The target, an addiction module toxin from bacteria, had this sequence: MLTIKYTKQFKKSLKKMTRQGKDLNKLFEIVSLLKSKHAIPKKNRDHALQGRYRGTIGVRELHIEPDWLLVYQIIDDELVLILVDTGSHSDLF

The starting binder, an antibody Fv, had this sequence: VH: EVQLVESGGGLVQPGGSLRLSCAASGFTLSDYSMNWVRQAPGKGLEWVSWIFDIIGSTYYADSVKGRFTISRDNAKNSLSLQMNSLRDEDTAVYYCARDFGPWIPDPMDVWGQGTTVTVSS VL: DIQMTQSPSSVSASVGDRVTITCRASQGILNHLAWYQQKPGKAPKFLIYAASSLASGVPSRFSGSGSGTDFTLTISSLQPEDFATYYCLQYQGPPATFGGGTKVEIK

Predicted starting complex, target first:
Amino acid sequence: MLTIKYTKQFKKSLKKMTRQGKDLNKLFEIVSLLKSKHAIPKKNRDHALQGRYRGTIGVRELHIEPDWLLVYQIIDDELVLILVDTGSHSDLF
Amino acid sequence: EVQLVESGGGLVQPGGSLRLSCAASGFTLSDYSMNWVRQAPGKGLEWVSWIFDIIGSTYYADSVKGRFTISRDNAKNSLSLQMNSLRDEDTAVYYCARDFGPWIPDPMDVWGQGTTVTVSS
Amino acid sequence: DIQMTQSPSSVSASVGDRVTITCRASQGILNHLAWYQQKPGKAPKFLIYAASSLASGVPSRFSGSGSGTDFTLTISSLQPEDFATYYCLQYQGPPATFGGGTKVEIK
């Protein structure tokens, strides 16, 4: 099981998603799979981002919903899951 | 030493109110998701409420929605459960419990000793 | 809500016996299942998470198995300190739900 960490930006973005009426249970389900290193369903289109994301290498993205993304990083040798940011495609890119 | 200590239980009449407190030591409470779980006399465990610490979102069992309010006080490193419109079926030992990992739904690894609430005419 | 059906409700056993307790979820919960031990007048004790992972300090005679909807707790050789009530918990997402419990009693 991975230890979860999050950025200040993730916290701000998550509050925004809540104000928009997003269902946090969908987020919890996906993060729970990531934490336990379970396979992510194909519908969530989990993939690595090319190059740097806001200065960070090794970042991945998946879709909680078609226009609700989770940007995250796994640091395997430290057993850490970092929640980097969340939001619509236009919010993040 | 990681520890949780509940307080505030007692005898109350139906329709009354009571506020439970849970003091945390050995860890920062706001780094974890926190739960209230209750157990009626001779019965099993029942999850009551959960607070998602990152943004303070709260969840309640249907049996207590609208009557109970979970909250935390970061300055006191404590969790609270405000219980209003109490009913006979709310009679139980109430436990606070910390999720195993920070902030997401996880099993509860640290439990307090419990505080008893008795709702009786 | 996800309902947990735990069986049996009680079992009488002797020291040294193998004891098996089952939980069934009303829908798939992957491996998001925990087991707790509770003695009278005490808070529950955390035994197993992720269906089969032992919590720190839990003796190896305890084991868990299963995924999806069907889960098992096994005590391979019952000891005097294992007489207690055992609960499963699903934590797939809120609301978390407990099984009804299984009381393990001395025969």
């Amino acid at each position: 099981m991975l230890t979860i960490k999050y950025t200040k930006q993730f916290k701000k973005s998550l509050k925004k998603m809540t104000r928009q009426g997003k269902d946090l249970n969908k987020l919890f389900e996906i993060v729970s799979l990531l934490k336990s290193k379970h396979a992510i369903p194909k519908k969530n289109r989990d993939h690595a981002l090319q190059g740097r994301y806001r200065g960070t290498i090794g970042v991945r993205e998946l879709h909680i919903e078609p226009d609700w993304l989770l940007v995250y990083q796994i640091i395997d040798d430290e057993l850490v899951l970092i929640l980097v940011d969340t939001g619509s495609h236009s919010d993040l890119f | 030493e990681v520890q949780l200590v509940e307080s505030g239980g007692g005898l109350v009449q139906p329709g009354g109110s009571l506020r439970l407190s849970c003091a945390a030591s050995g860890f920062t409470l706001s780094d974890y998701s926190m739960n209230w779980v209750r157990q009626a006399p001779g019965k099993g465990l029942e999850w009551v409420s959960w607070i998602f610490d990152i943004i303070g979102s709260t969840y309640y069992a249907d049996s207590v929605k609208g009557r109970f309010t979970i909250s935390r006080d970061n300055a006191k490193n404590s969790l609270s459960l405000q219980m209003n419109s109490l009913r006979d079926e709310d009679t139980a030992v109430y436990y606070c419990a910390r999720d195993f990992g920070p902030w997401i739904p996880d099993p509860m690894d640290v439990w307090g000793q419990g505080t008893t609430v008795t709702v009786s005419s | 809500d996800i309902q947990m059906t735990q069986s049996p409700s009680s079992v009488s056993a002797s020291v040294g016996d193998r004891v098996t307790i089952t939980c069934r979820a009303s829908q798939g919960i992957l491996n998001h299942l925990a087991w707790y031990q509770q003695k009278p007048g005490k808070a529950p004790k955390f035994l197993i998470y992720a269906a089969s992972s032992l919590a720190s300090g839990v003796p190896s005679r305890f084991s868990g198995s299963g995924s999806g909807t069907d889960f098992t707790l096994t005590i391979s050789s019952l000891q005097p300190e294992d007489f207690a009530t055992y609960y499963c918990l699903q934590y797939q997402g809120p609301p978390a739900t407990f099984g009804g419990g299984t009381k393990v009693e001395i025969k």

Binder residues carry the prefix H: or L: for the heavy or light chain and are numbered sequentially along each; residues without a prefix belong to the target. All structures and binding effects described here were computed rather than measured, so however plausible, they remain predictions.

The site was a largely hydrophobic surface, where helical residues including Phe10, Leu14, Leu24, Phe28 and Val31 met the strand residues Ile4, Tyr6 and Leu83. Lys11, Lys15 and Lys35 added positive charge. CDR-H2 lay around Leu14, CDR-H3 reached from the strands to Lys35, and the light chain touched Phe28, Ser32 and Leu33. The starting binder served as the first lead.

The first design carried H:Phe52Leu, replacing a CDR-H2 ring that rested against Leu14, Leu24 and Phe28. When binding was modelled, the replacement neither helped nor hurt, and it was not kept. The leucine reached only Phe28, which suggested that contact with Leu14 and Leu24 from this position was dispensable.

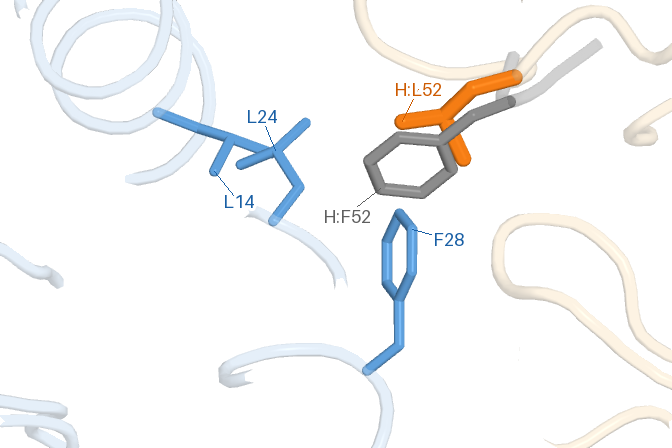
H:Phe52Leu is shown with the old side chain in gray, the new one in orange, and target residues Leu14, Leu24 and Phe28 in blue. These views use one predicted model apiece and draw its polar contacts as dashes; a bond that most other predictions lack is treated as absent in the text.

In CDR-H3, H:Trp103Val replaced a tryptophan that touched Ile4, Tyr6, Phe10, Val31 and Leu83. It was predicted to render the binder far more potent at binding the target, and this design became the current lead. Valine retained the strand contacts with Ile4, Tyr6 and Leu83, while H:Pro102 gained Ile4, H:Ile104 gained Phe28 and H:Ile55 gained Leu24. The smaller side chain probably let its neighbours settle more closely against the target.

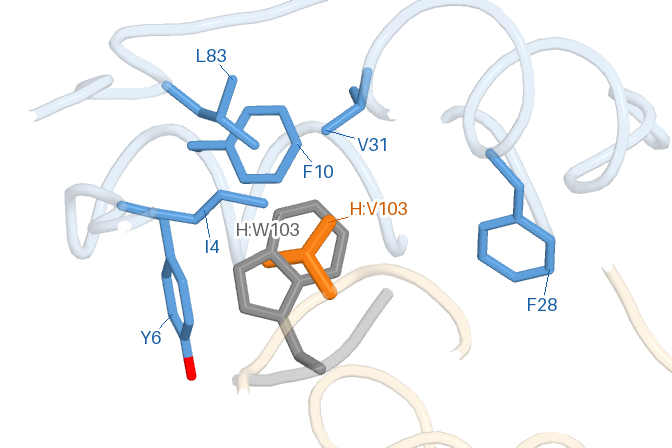
H:Trp103Val is shown among Ile4, Tyr6, Phe10, Phe28, Val31 and Leu83.

H:Ile104Leu altered the adjacent residue, which now lay against Ile4, Phe28, Val31 and Ser32. What it did, basically, was leave predicted binding as it was, so isoleucine stayed. Leucine met the same partners. Elsewhere, L:His32 gained a hydrogen bond to Ser32, while the losses included the salt bridge from H:Asp106 to Lys35. The patch appeared to accept either branching pattern in an aliphatic side chain of this size.

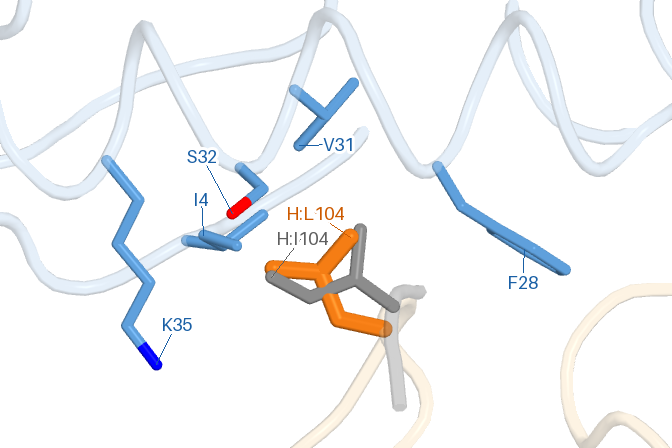
H:Ile104Leu is shown beside Ile4, Phe28, Val31, Ser32 and Lys35.

H:Pro102Asp put an acid in place of the CDR-H3 proline that touched Ile4. The resulting complex was predicted to be far looser than with the current lead. Aspartate still touched Ile4 and even formed a salt bridge with Lys35, but H:Ile54 lost Phe10 and Leu14. Proline restricts the backbone and may have held the loop in a useful shape, a role the new charge pair apparently could not make up for.

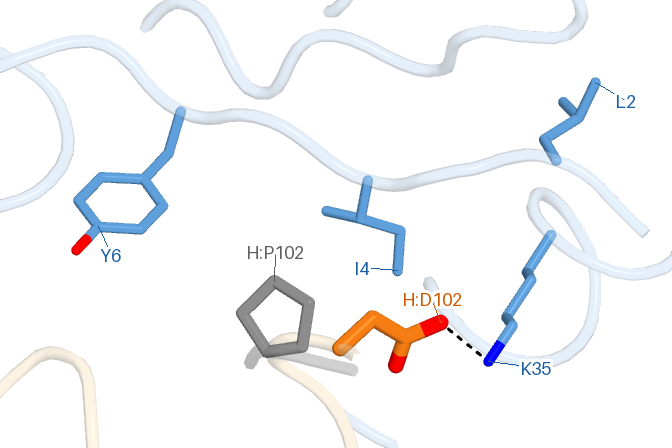
H:Pro102Asp is shown with Leu2, Ile4, Tyr6 and Lys35.

H:Ile104Lys introduced a positive charge where isoleucine contacted Ile4, Phe28, Val31 and Ser32. On evaluation, the replacement hurt predicted binding. Lysine only grazed Ile4 and Val31, and the neighbouring H:Pro102 and H:Val103 lost Ile4 and Leu83, respectively. A charged amine was probably a poor match for a nonpolar patch, particularly one close to Lys35.

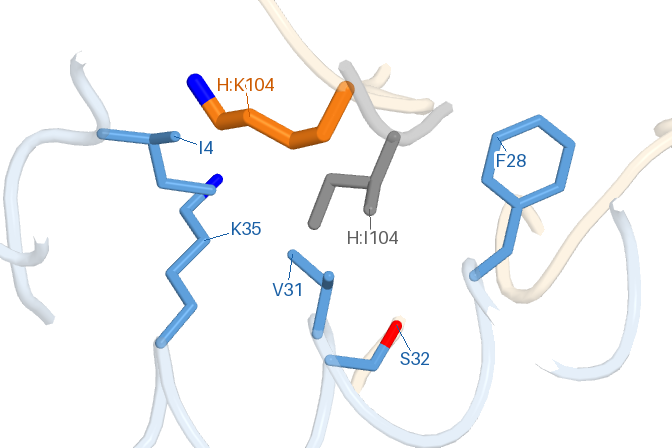
H:Ile104Lys is shown beside Ile4, Phe28, Val31, Ser32 and Lys35.

H:Asp106Asn exchanged the CDR-H3 aspartate that paired with Lys35 for its neutral amide. It was expected to make the antibody a less potent binder than the current lead. Asparagine made only glancing contact with Lys35, although H:Ile104 now touched that lysine. Because aspartate and asparagine are nearly the same shape, the comparison pointed to the negative charge as the useful feature.

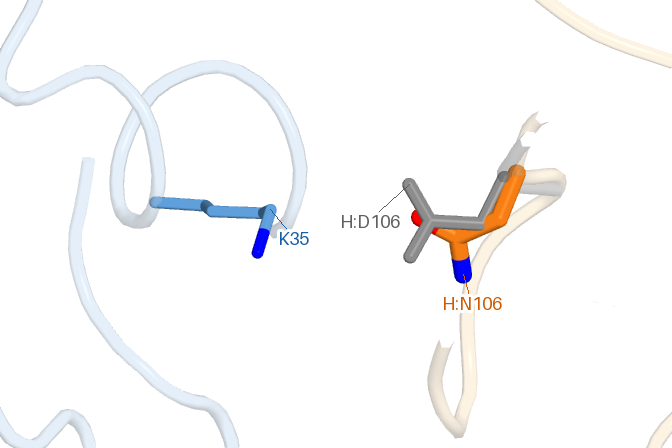
H:Asp106Asn is shown next to Lys35.

In CDR-L1, L:His32Phe replaced a histidine that sat against the target's Ser32. This essentially left computed binding unchanged, and the histidine was retained. Phenylalanine kept the contact with Ser32 and also reached Met1. Either ring seemed adequate here, and touching the end of the target chain apparently added little.

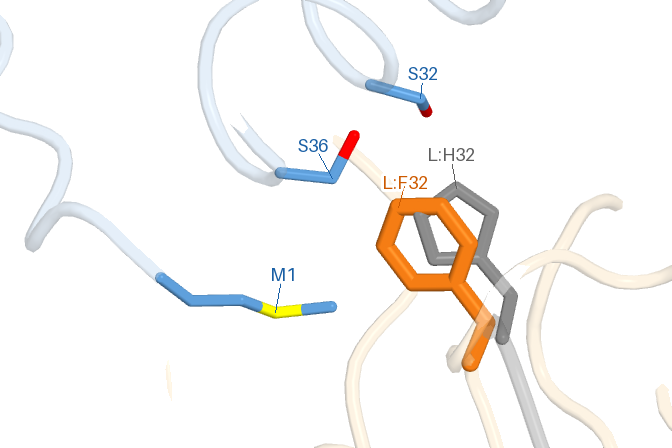
L:His32Phe is shown with the target's Met1, Ser32 and Ser36.

H:Ile104Trp placed a large aromatic side chain where isoleucine met Ile4, Phe28, Val31 and Ser32. The modelled complex was much looser than with the current lead. Tryptophan reached Leu27 and Leu83 and gave up Ser32, while H:Val103 lost Leu83, H:Pro102 lost Ile4 and H:Ile55 lost Leu24. The ring seemed to win its contacts by displacing other parts of the binder, so hydrophobicity alone was not enough.

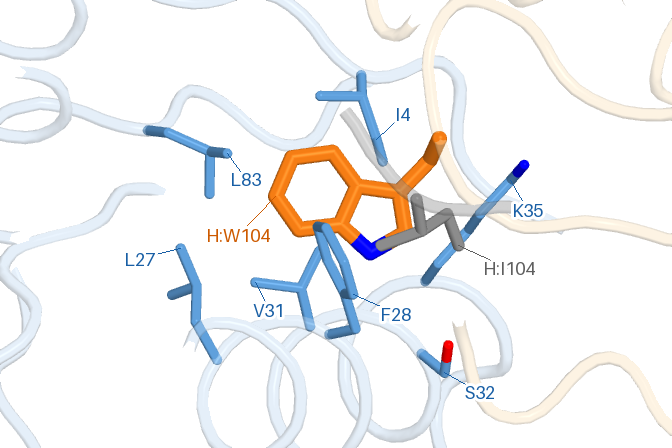
H:Ile104Trp is shown among Ile4, Leu27, Phe28, Val31, Ser32 and Leu83.

Another design, H:Asp106Trp, replaced the salt-bridge partner of Lys35. Binding was computed for this replacement, which hurt it severely. Tryptophan found no stable contact with the target, and the binder shifted: H:Asp31 met Tyr6 and H:Phe100 met Lys35, but H:Trp50 left Phe28 and H:Phe52 left Leu14 and Leu24. Added bulk on top of the lost charge may explain why this cost more than asparagine did.

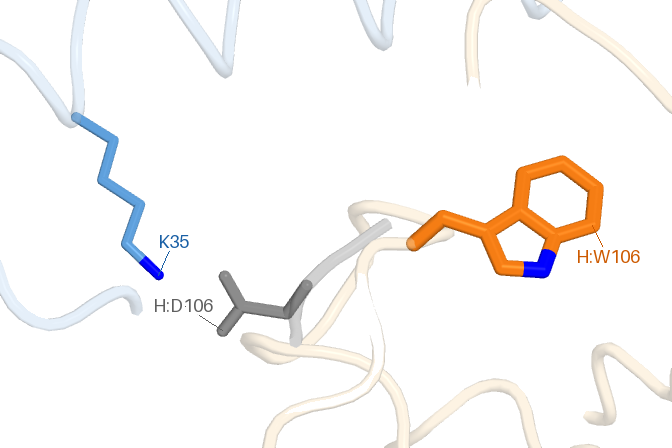
H:Asp106Trp is shown with Lys35.

H:Ile104Glu brought a negative charge to the position facing Ile4, Phe28, Val31 and Ser32. It was predicted to leave the binder far less potent than the current lead. No reliable bound arrangement emerged, so there were no new contacts to interpret. A plausible cause was the cost of stripping water from a carboxylate against a nonpolar surface, even with Lys35 nearby.

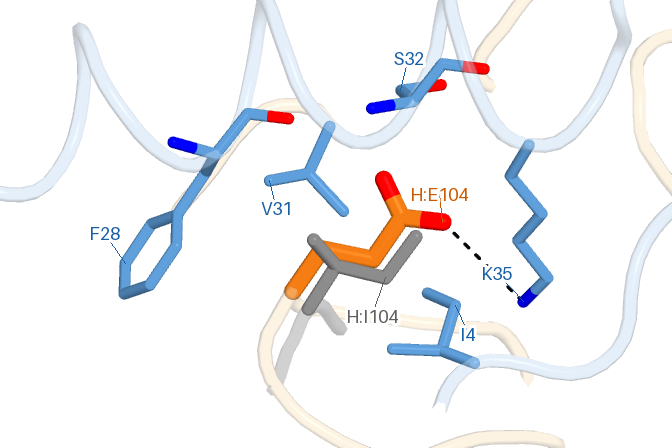
H:Ile104Glu is shown with Ile4, Phe28, Val31, Ser32 and Lys35.

H:Pro105Lys replaced the CDR-H3 proline whose ring leaned on Phe28. Its effect was to reduce predicted binding sharply. The new residue made a backbone hydrogen bond to Lys35 but no longer lay against Phe28. Along the loop, H:Pro102 lost Ile4, H:Val103 lost Leu83 and H:Ile104 lost Ser32, suggesting that the proline had helped to position this whole stretch.

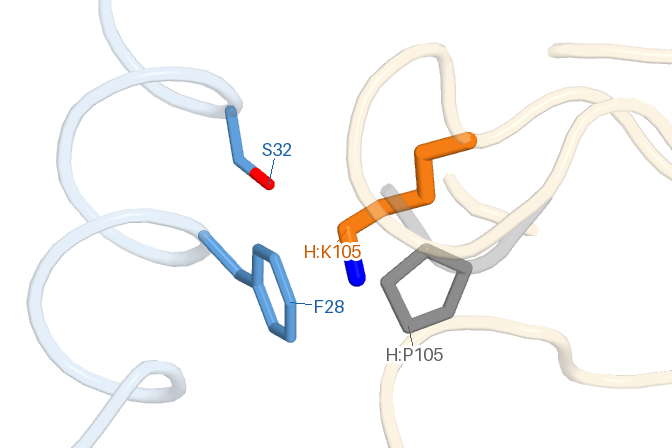
H:Pro105Lys is shown beside Phe28 and Ser32.

H:Ile104Asp substituted a short acid for the isoleucine touching Ile4, Phe28, Val31 and Ser32. The complex bearing it was expected to be far looser than with the current lead. As with glutamate, the binder could not be placed on the target with confidence. That both acids fared so poorly implicated their charge more than their length.

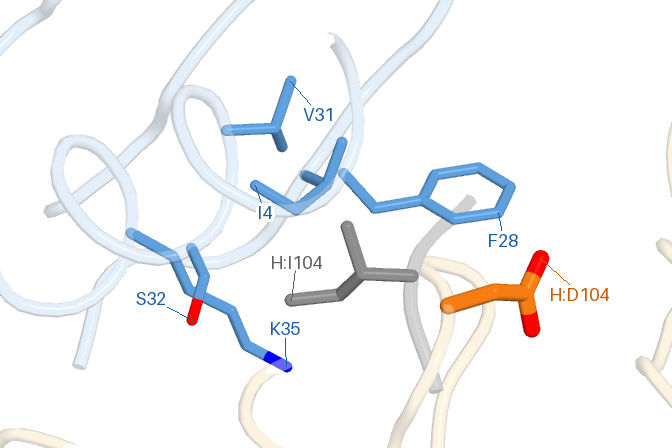
H:Ile104Asp is shown with Ile4, Phe28, Val31, Ser32 and Lys35.

Back in CDR-H2, H:Ile55Thr changed a residue that touched Lys15, Thr18 and Leu24 in the current lead. When binding was modelled, the replacement helped, and H:Trp103Val + H:Ile55Thr became the current lead. Threonine kept Lys15 and Thr18 and traded Leu24 for Leu14. It is branched like isoleucine but smaller and more polar, which may have suited this partly polar stretch of helix, though no new hydrogen bond was seen.

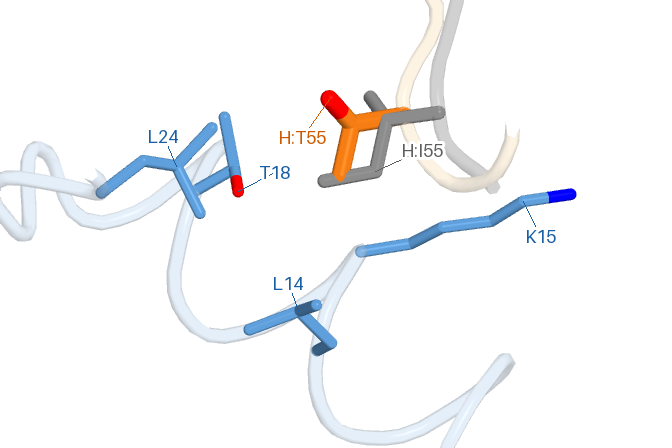
H:Ile55Thr is shown among Leu14, Lys15, Thr18 and Leu24.

On that background, H:Pro105Trp replaced the proline resting against Phe28. It was predicted to render the binder much less potent. Tryptophan spread over Ile4, Phe28, Val31, Ser32 and Lys35, with a hydrogen bond to the backbone of Phe28 and another from its own backbone to Lys35. However, H:Pro102 and H:Ile104 both lost Ile4, and H:Val103 lost Leu83. As with lysine here, a disturbed loop probably outweighed the new interactions.

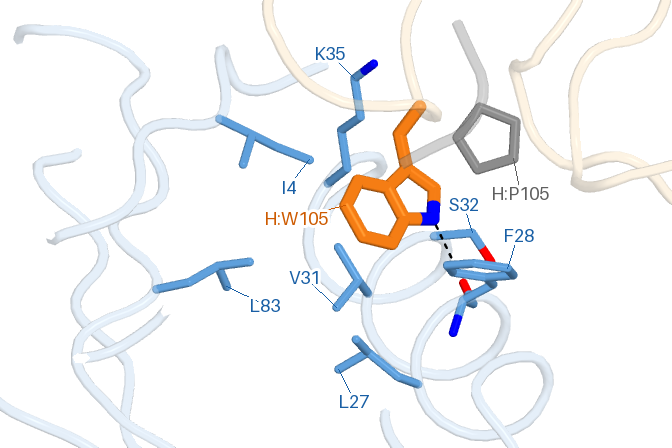
H:Pro105Trp is shown near Ile4, Phe28, Val31, Ser32 and Lys35, with the old binder laid onto the new pose.

H:Pro102Tyr put an aromatic residue in place of the proline contacting Ile4. What it did was greatly weaken computed binding. Tyrosine scarcely reached Ile4, and H:Ile54 lost Phe10, although H:Thr55 picked up Leu24 and L:Leu30 picked up Leu33. With residues as different as aspartate and tyrosine both costly here, the likely common cause was the loss of proline's compact, constrained ring.

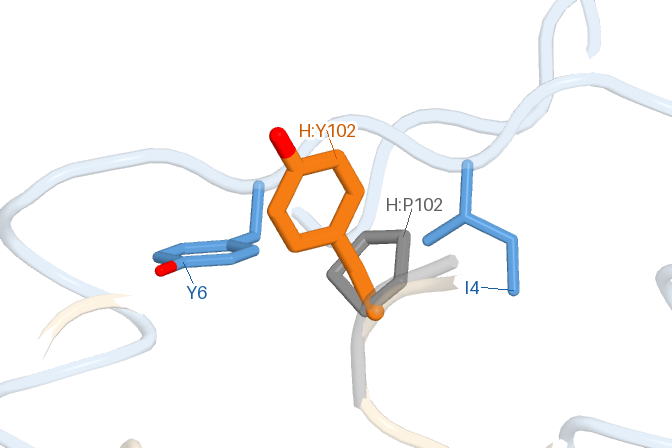
H:Pro102Tyr is shown beside Ile4 and Tyr6.

H:Phe52His placed a smaller, more polar ring where phenylalanine met Leu14, Leu24 and Phe28. The complex was predicted to be tighter than with the current lead, and the replacement was carried forward. Histidine touched only Phe28, while H:Ile54 gained Lys15, H:Thr55 gained Leu24 and H:Val103 gained Phe10. It may have allowed those residues to sit closer. Its own contacts did not explain the gain, since leucine had also kept only Phe28, without benefit, albeit in an earlier background.

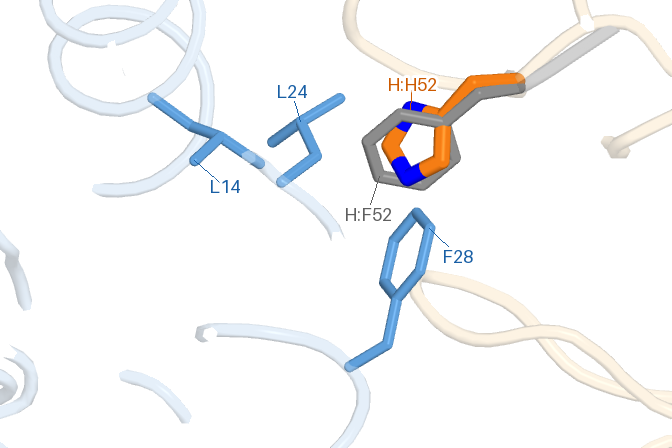
H:Phe52His is shown with Leu14, Leu24 and Phe28.

H:Ser57Leu enlarged a CDR-H2 serine that just brushed Thr18 and Leu24. On evaluation, it neither helped nor hurt predicted binding, and serine stayed. Leucine made fuller contact with both residues, but this position may have been too peripheral for the extra packing to matter.

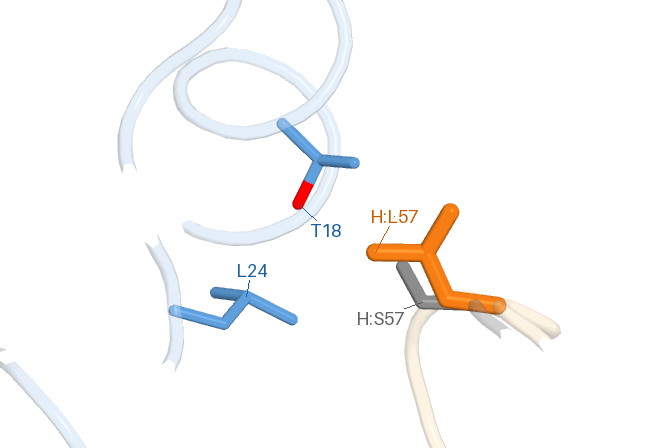
H:Ser57Leu is shown next to Thr18 and Leu24.

The best design overall was H:Phe52His + H:Ile55Thr + H:Trp103Val, which was predicted to bind far better than the starting binder and had a confidently modelled interface. Its sequence was: VH: EVQLVESGGGLVQPGGSLRLSCAASGFTLSDYSMNWVRQAPGKGLEWVSWIHDITGSTYYADSVKGRFTISRDNAKNSLSLQMNSLRDEDTAVYYCARDFGPVIPDPMDVWGQGTTVTVSS VL: DIQMTQSPSSVSASVGDRVTITCRASQGILNHLAWYQQKPGKAPKFLIYAASSLASGVPSRFSGSGSGTDFTLTISSLQPEDFATYYCLQYQGPPATFGGGTKVEIK

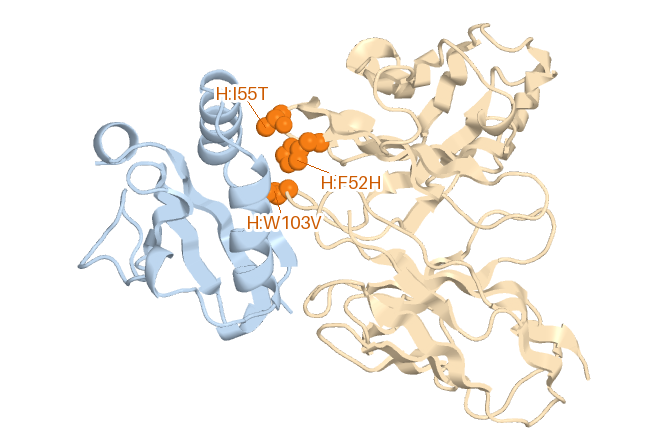
The whole final complex is shown with the target in pale blue, the binder in pale orange and the side chains that differ from the start as orange spheres.

Against this target, the predictions favored a compact, hydrophobic CDR-H3 with a constrained backbone. H:Val103 covered Ile4, Tyr6, Phe10 and Leu83, and served far better than tryptophan. Position H:104 needed a medium aliphatic side chain, isoleucine or leucine, against Ile4, Phe28, Val31 and Ser32. Proline was preferred on both sides, with H:Pro102 on Ile4 and Tyr6 and H:Pro105 on Phe28, and H:Asp106 supplied a negative charge for Lys35.

Around that core, H:Trp50, H:His52 and L:Pro94 also met Phe28, and H:Ile54 spanned Tyr6, Phe10, Lys11, Leu14 and Lys15, although of these only H:52 was varied. The predictions favored smaller, more polar residues at H:52 and H:55, namely histidine and threonine, and were indifferent to added hydrophobic contact at H:57 and L:32. They argued against charge at H:104, tryptophan anywhere from H:103 to H:106, and the replacement of either proline or the aspartate, even when the incoming side chain made more contacts of its own.